# Nanobody substitutions against a Streptomyces cupin protein

The target was a Cupin 2 conserved barrel domain-containing protein from Streptomyces, possibly a single domain of it.

Target sequence: MTTRIPTSVQGHDKSSAHAIAAPHADNGRRTLPCRKKAMEMPKVSRDTATQGGDYGAVVDRSEVFGDYTVDFLTFREDVDHRPLLKGLPDDRCQGPHWGYVFRGELTFHYADHDEVYHEGDAFYAPAGHVPVHTEPGSEYLQISPSDELRRTSEVIMKNFTAQRPQG

Starting nanobody (VHH, 120 residues): QVQLVESGGGMVQPGGSLRLSCAASGFTFRFAMMSWVRRAPGKGPEWVSVIFSDSDITSYADSVEGRFTISRDNAKNTLYLQMNSLKPEDTALYYCARVELTSGGTEEYWGQGTQVTVSS

Predicted structure:
Amino acid sequence: MTTRIPTSVQGHDKSSAHAIAAPHADNGRRTLPCRKKAMEMPKVSRDTATQGGDYGAVVDRSEVFGDYTVDFLTFREDVDHRPLLKGLPDDRCQGPHWGYVFRGELTFHYADHDEVYHEGDAFYAPAGHVPVHTEPGSEYLQISPSDELRRTSEVIMKNFTAQRPQG
Amino acid sequence: QVQLVESGGGMVQPGGSLRLSCAASGFTFRFAMMSWVRRAPGKGPEWVSVIFSDSDITSYADSVEGRFTISRDNAKNTLYLQMNSLKPEDTALYYCARVELTSGGTEEYWGQGTQVTVSS
């Protein structure tokens, strides 16, 4: 039986946007930009992301922006997630994704249909999906609530370890 | 070449503690999923714990949860296993492993192991 580990592992806060020297309301001192939360407009690309993993069949590069995680995913091999999601509600991922397909295609399985997202598609994948096919060589971006991604990853970890041989 | 070198094993009395280390080289450690596997005398391999790349997401076998803690230092390319409240059934050869996914399943690359013996 093939097993896969999802790639959306969030690192804890190395938020580049989180350095604020808030100006004091000091006497006679001019206050600098009132909303100096971000030093620059936050952005990320595959090559600049600080987090992620290389899991063999799947490569992830990711960054956390507030409550959301941006994942740049590359699939070297096709992997079916169905065995890995056992234990989630209806055995399906509960985190929605907003994304864009740079290359290839991916197939998400829902309760009564499949959706195929092709190169050039911007997509929304609501809760209740299972990634069941990703064309080898596919590259896509997904943006997801970080808490749901972490919860999904914990379930996949448990399923991965439950399937290991005991000898 | 992937190289994993475990250390820190030894003999300890029941209830004692040990900390295992694994020095890793030949791959980008901070992006790798890592695990500990053990082989007790006369038994096949048993998964112990796993940790995702640069996150705090970890998982443990039921037999060790609450007693063992996996951790990593990505700056030192080192994986750790803190073992507390050791029991005689924890006696085993402990292996550090790099874990990868393939279309055909999971592949692991093991070190040579370090012996842990828990006995009165």

The site combined the target's glycine-rich loop A49–A57, a helical face from R150 to T161, and the tail Q163–Q166, with R61, E77, P83 and L84 also contributing. In the starting design, the binder's CDR1 lay along the loop, CDR2 and CDR3 each reached both loop and helix, and framework W47 met the helix end and tail.

All structures and binding changes were computed, not measured, and reflect how a structure prediction model judged each variant's interface. Numbering is sequential along each chain, not by an antibody scheme. Every substitution was in the binder, and each variant was compared with its parent sequence, the best design up to that point.

## 1. F52M

In CDR2, F52 rested against target I5, S153 and M157. Methionine was expected to enhance affinity, and F52M entered the parent sequence. M52 touched target P6, Y55 and M157, and a shifted pose brought binder M33 onto target M157 and binder V37 and P45 onto target P165. A flexible hydrophobic chain probably let the nanobody settle more closely than the rigid ring had.

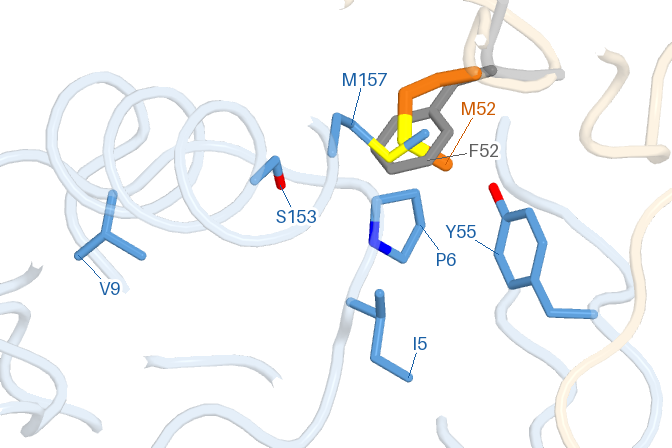
F52M, with the old side chain in gray, the new one in orange, and target residues including P6, Y55 and M157 in blue. Each close-up shows one of several predicted models, with close polar atoms joined by dashes; the text follows the consensus of the predictions, so the two can differ.

## 2. D56Y, I57L, S59Q

Within CDR2, D56 grazed target R150, I57 touched target S153, and S59 hydrogen-bonded to target T161 and the M157 backbone. Computed binding went down, and the parent sequence was kept. L57 reached target E154 and M157, but Q59 made neither hydrogen bond. Losing serine's short-range fit to the helix was a plausible cause.

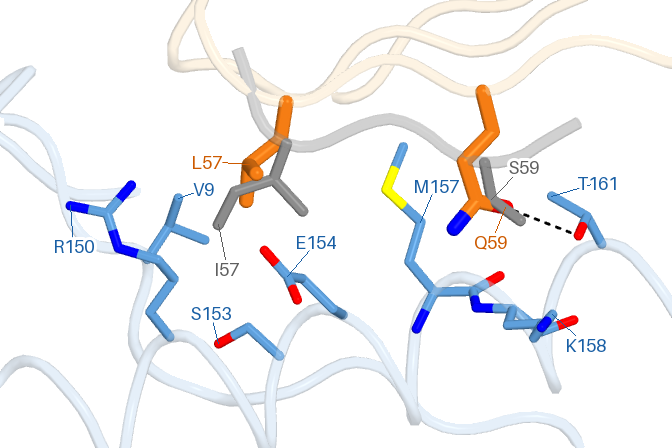
S59Q and I57L beside target S153, E154, M157 and T161.

## 3. F31I, A32G, S53N

F31 of CDR1 covered target G52–D54 and R61, A32 brushed target D54, and S53 of CDR2 hydrogen-bonded to target G52 and Y55. This was a far poorer predicted binder and was dropped. The hydrogen bonds survived, but I31 no longer reached target G52 or R61. Reduced coverage of the loop, or extra flexibility from glycine, may have been responsible.

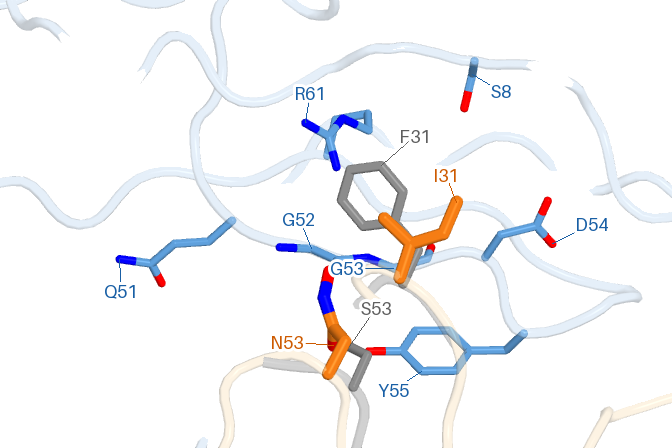
F31I and S53N with target G52–Y55 and R61.

## 4. D56N, E100D, S103D

D56 lay loosely by target R150; in CDR3, E100 contacted target Y55 and G56, and S103 hydrogen-bonded to target E77. The set was predicted to be strongly damaging and was discarded. N56 had no stable contact, and both aspartates only skimmed the target. D100 was perhaps too short, while D103 probably suffered from facing another acid.

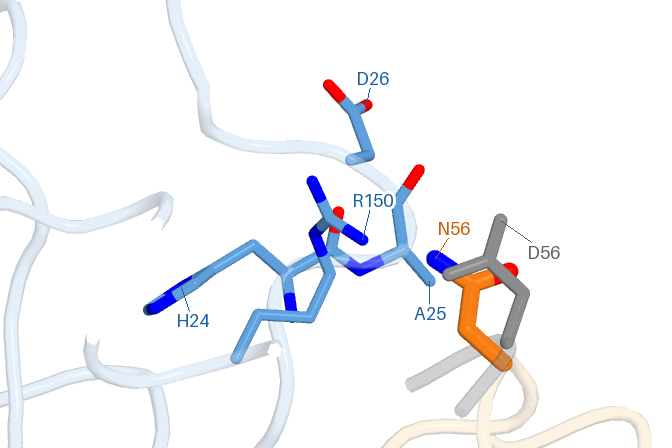
D56N near target H24–D26 and R150.

## 5. F31R, D54N, E100Y

F31 lay over the target loop and R61, binder D54 had no lasting contact, and E100 touched target Y55 and G56. Computed binding was essentially unchanged, so the parent sequence stayed. R31 kept the backbone hydrogen bond to target D54, N54 brushed the loop, and Y100 retained target G56. Arginine's long chain may have replaced enough packing to offset its closeness to the positive target R61.

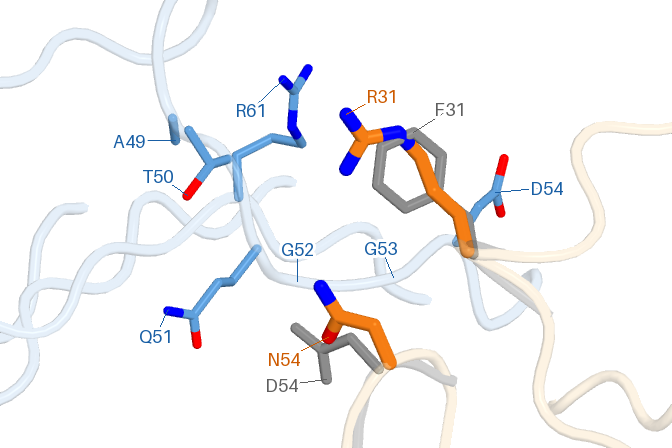
F31R and D54N alongside target T50–D54 and R61.

## 6. F31R, E108D

F31 covered the target loop, while E108 of CDR3 touched target P165 and hydrogen-bonded to the Q166 backbone. The pair was expected to reduce affinity and was not kept. D108 formed a salt bridge with target R164, but the pose moved and binder V37 and P45 left target P165. Because F31R had been tolerated in variant 5, the shortened acid was the likelier cause, although it was not tested alone.

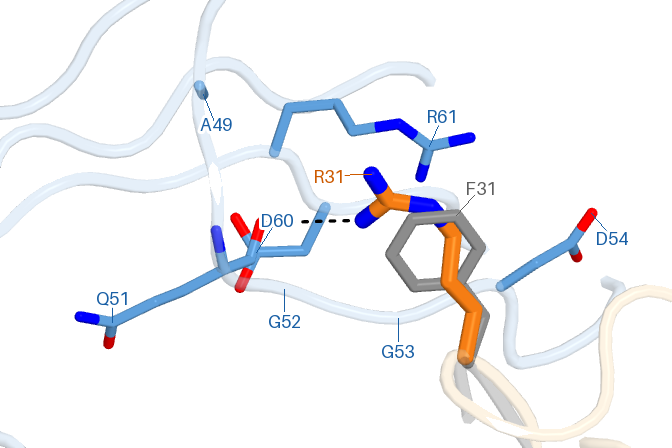
F31R near target G53, D54 and R61.

## 7. I57W, E100L

I57 sat against target S153, and E100 against target Y55 and G56. A poorer predicted binder resulted, leaving the parent sequence in place. W57 reached target M157 and K158, L100 made only glancing contacts, and binder W47 lost target F160 and P165. The bulky ring may have gained local contact at the expense of the framework's fit.

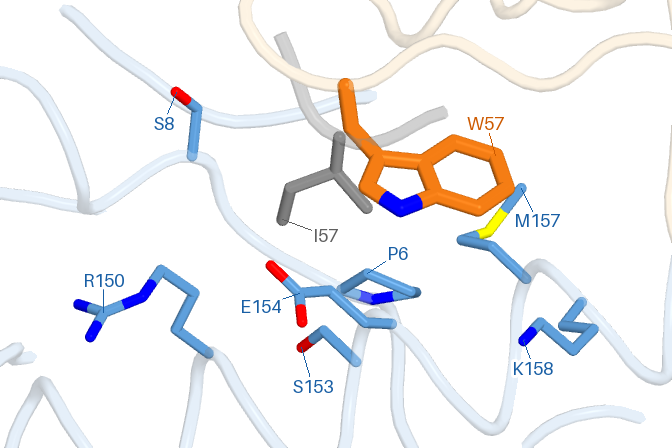
I57W with target S153, M157 and K158.

## 8. R30T, S103K

R30 of CDR1 lightly touched target T50, and S103 hydrogen-bonded to target E77 through both backbone and side chain. Computed binding went down, and neither substitution was retained. T30 had no stable contact, and K103 kept only the backbone bond. Lysine formed no salt bridge with the acid, suggesting that opposite charge could not replace a well-placed hydroxyl.

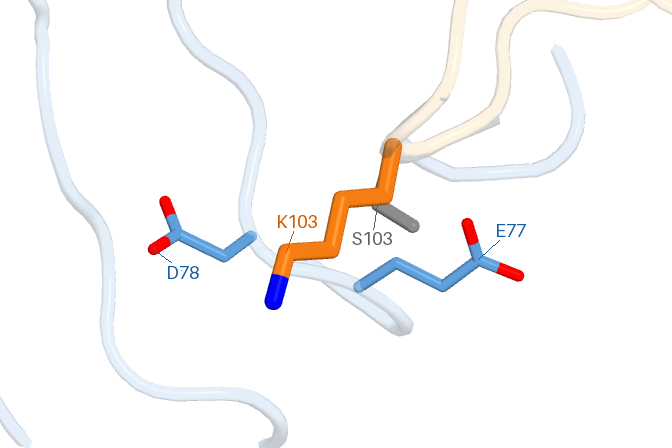
S103K beside target E77 and D78.

## 9. D56I, S103Y, E108R

D56 skimmed target R150, S103 bonded to target E77, and E108 held target P165 and Q166. These substitutions were expected to reduce affinity greatly and were rejected. Y103 lacked the side-chain hydrogen bond, R108 turned to the backbone of target T161, and binder W47 lost target F160 and R164. Disturbing both polar attachments of CDR3 probably outweighed new packing by binder I57 and L101.

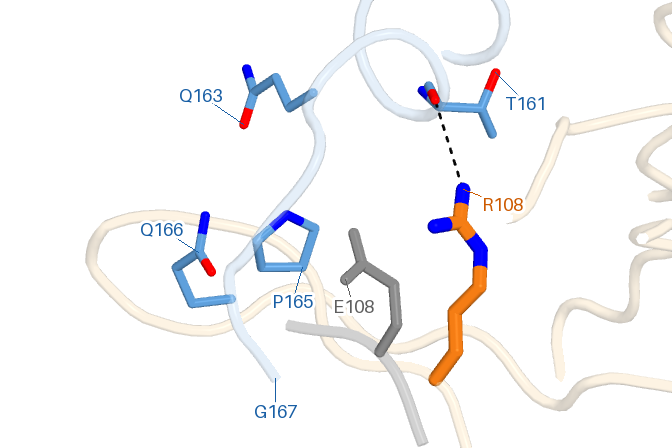
E108R among target T161, P165 and Q166.

## 10. S59W, S103E

Both serines made hydrogen bonds, S59 to target M157 and T161, and S103 to target E77. Computed binding fell sharply, so the parent sequence stood. W59 added contact with target K158 but lost the bond to the M157 backbone, and E103 sat close to target E77 and D78. Charge repulsion and crowding at the helix were both plausible contributors.

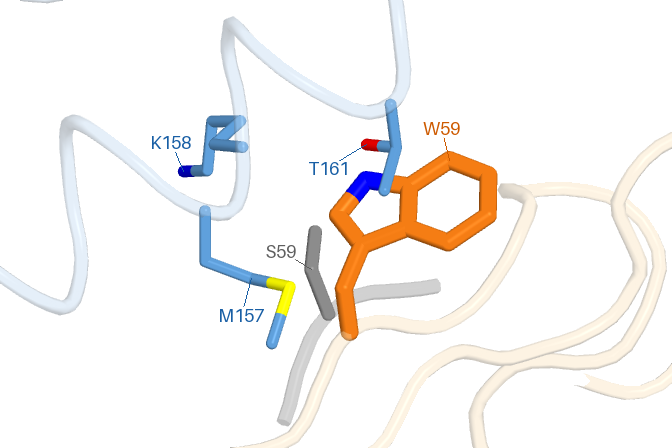
S59W against target M157, K158 and T161.

## 11. R30E, D56W, E108Q

R30 and D56 had marginal contacts with target T50 and R150, respectively, while E108 engaged the target tail. The variant was predicted to be damaging and was set aside. E30 and W56 found no stable partners, and Q108 only brushed target P165, without the bond to Q166. A looser hold on the tail seemed the simplest explanation.

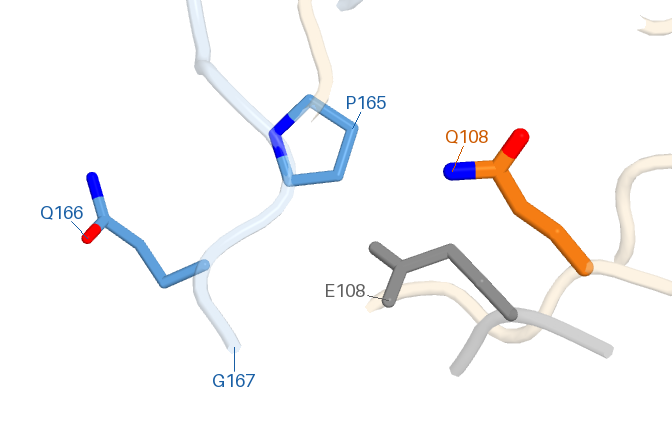
E108Q next to target P165–G167.

## 12. F31W

F31 spanned target G52–D54 and R61. Tryptophan was predicted to be tolerated, with no clear gain, and the parent sequence was unchanged. W31 preserved those contacts and added target Q51. Either flat ring apparently suited the exposed backbone of a glycine-rich loop.

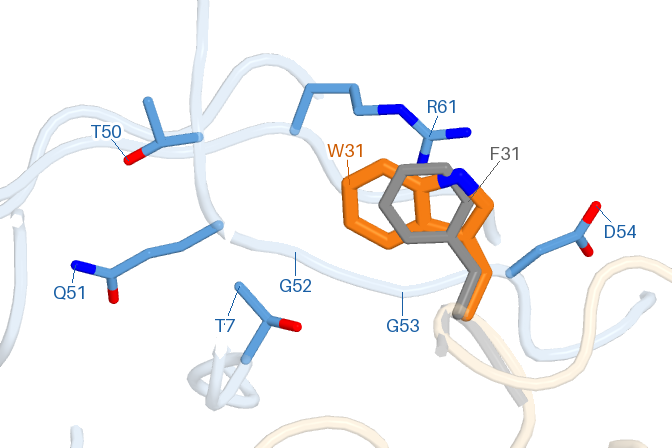
F31W over target Q51–D54 and R61.

## 13. R30Q, F31S, S103T

R30 grazed target T50, F31 covered the adjoining loop, and S103 bonded to target E77. This much poorer predicted binder was discarded. Q30 had no stable contact, and S31 kept its backbone hydrogen bond but lost all the ring's packing. Since T103 preserved the bonds to target E77 and added one to D78, the small side chain at 31 was the leading suspect.

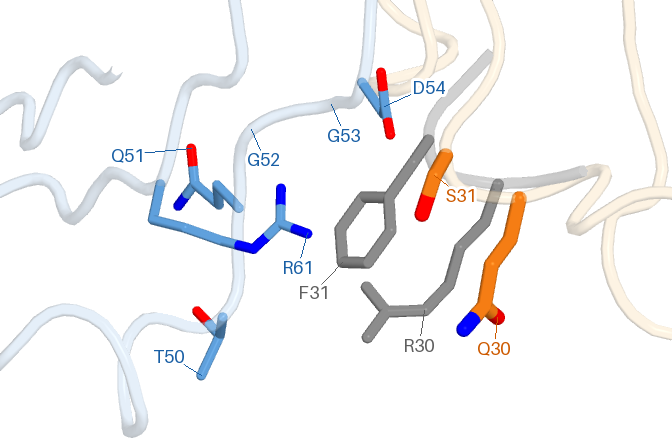
F31S and R30Q with target T50–D54 and R61.

## 14. F31W, M33L, E100R

In CDR1, F31 lay on the target loop and M33 touched target Y55, M157 and F160; E100 met target Y55 and G56. Computed binding went up, and all three substitutions joined the parent sequence. W31 added target Q51, L33 kept only target Y55, and R100 touched target G56 while approaching the like-charged R76. Elsewhere, binder P45 gained a backbone hydrogen bond to target R164, and binder I57 reached target M157. F31W alone had been neutral, so the gain probably required M33L, E100R or the combination, though their own contacts did not explain it.

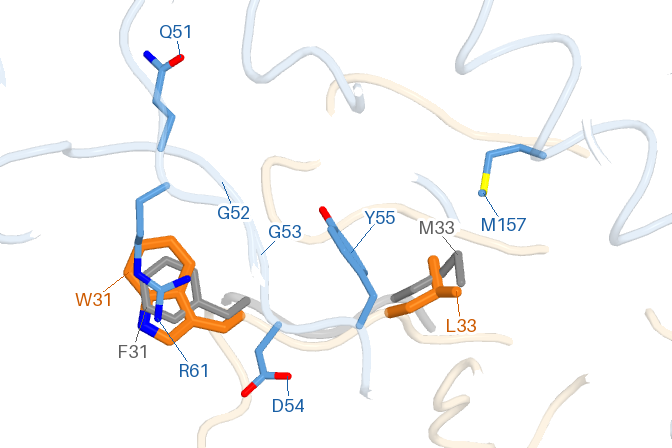
F31W and M33L near target Q51, Y55, R61 and M157.

## 15. S55G

S55 of CDR2 had no persistent contact with the target. Computed binding stayed about level, and serine was kept. G55 likewise touched nothing consistently, and the hydrogen bonds from binder P45 to target R164 and from binder D54 to target G52 disappeared, suggesting that they contributed little.

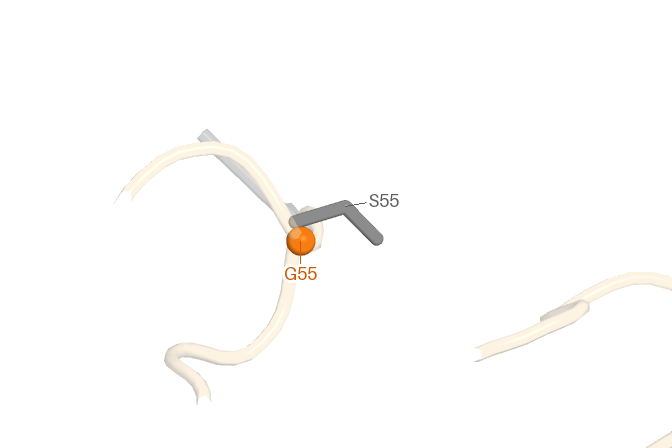
S55G, with no target residue close enough to be drawn.

## 16. A32S

A32 made only faint contact with target D54. Serine was predicted to be tolerated but did not displace the parent sequence. S32 remained peripheral, while binder R100 gained a salt bridge to target D54 and binder L101 lost its packing against target Y55. These changes may have cancelled out.

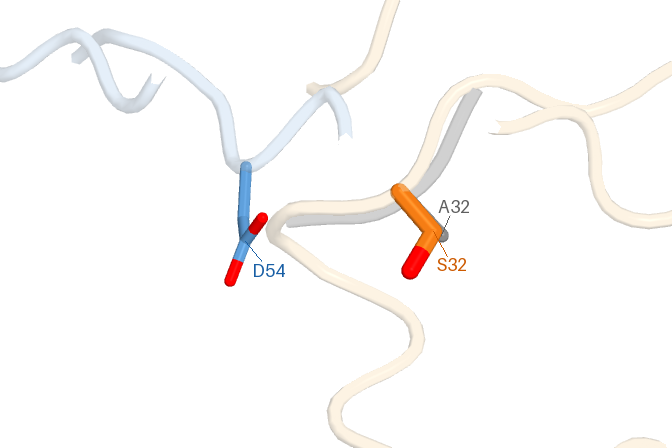
A32S beside target D54.

## 17. A32S, E107V

A32 brushed target D54, and E107 of CDR3 had no stable target contact. The pair was predicted to be advantageous and was carried forward. Neither new side chain gained a contact, but the pose shifted. Binder Y60 formed a backbone hydrogen bond to target T161, binder R100 paired with target E77, and binder L101 reached target I156, while binder W31 and V37 gave up some packing. As A32S alone had been neutral, E107V probably made the difference, alone or with S32, perhaps by altering how CDR3 sat.

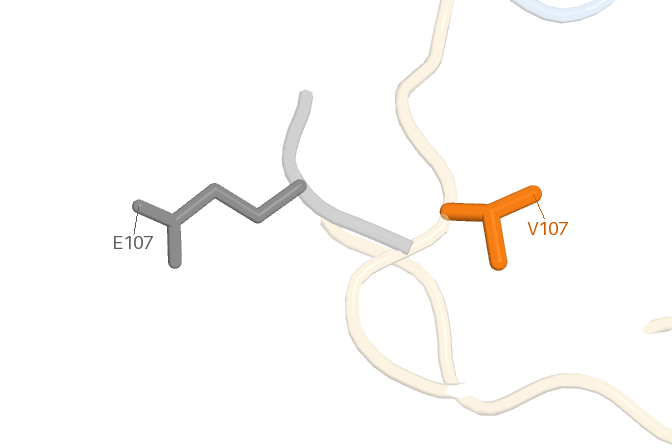
E107V, with the old binder laid onto the new pose and no target residue near enough to be drawn.

## 18. D56L, I57V

The backbone of D56 hydrogen-bonded to target R150, and I57 lay against target R150, S153, E154 and M157. Affinity was expected to change little, and the parent sequence was retained. Both positions lost target R150, but V57 held the other helix contacts, and binder W31 and P45 gained packing. The R150 contacts therefore seemed dispensable or readily offset.

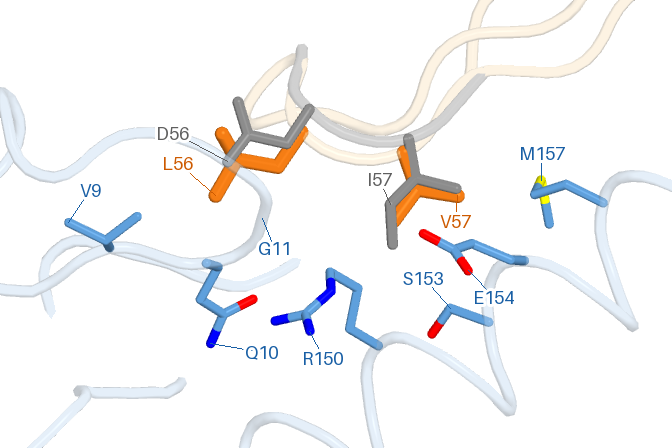
I57V and D56L with target R150, S153, E154 and M157.

## The final design and what the target wants

The best design was variant 17, carrying F31W, A32S, M33L, F52M, E100R and E107V. It was a far better predicted binder than the start, with a confidently modelled interface.

Final sequence: QVQLVESGGGMVQPGGSLRLSCAASGFTFRWSLMSWVRRAPGKGPEWVSVIMSDSDITSYADSVEGRFTISRDNAKNTLYLQMNSLKPEDTALYYCARVRLTSGGTVEYWGQGTQVTVSS

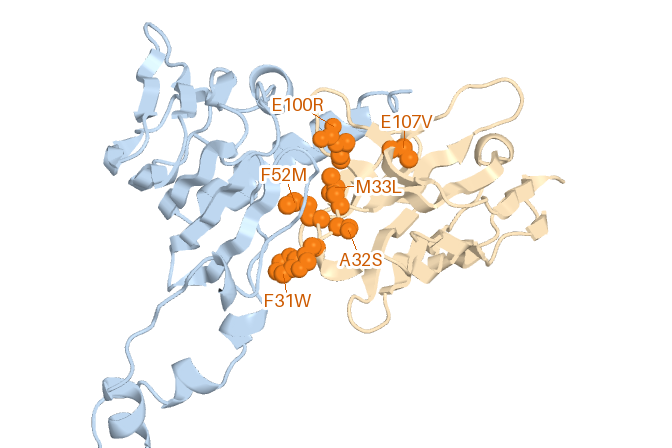
The whole final complex, with the target in pale blue, the binder in pale orange, and side chains that differ from the start as orange spheres.

The predictions favored a hydrophobic center over target Y55, I156, M157 and F160, supplied by binder L33, V50, M52, I57, V99 and L101, with W47 extending it to the tail. Flexible methionine suited position 52 better than phenylalanine. Binder position 31 favored a broad side chain over the glycine-rich loop: phenylalanine and tryptophan were comparable, arginine was tolerated in one combination, and variants with isoleucine or serine fared much worse.

Around that center, the predictions favored keeping binder S59, S103 and E108. Every variant that replaced one lost computed binding, although each also carried other substitutions. S59 held its hydrogen bonds to the helix in the final pose, whereas S103 had moved to target P83 and Q163, and E108 was no longer a main contact. Salt bridges joined binder R100 to target E77, and binder D62 and E65 to target K158.

The predictions argued, again from combined substitutions, against tryptophan at binder positions 57 and 59, acids at 103, and local gains that pulled the framework off the target's helix and tail. They also favored looking beyond direct contacts, since valine at 107 accompanied a better predicted fit without steadily touching the target.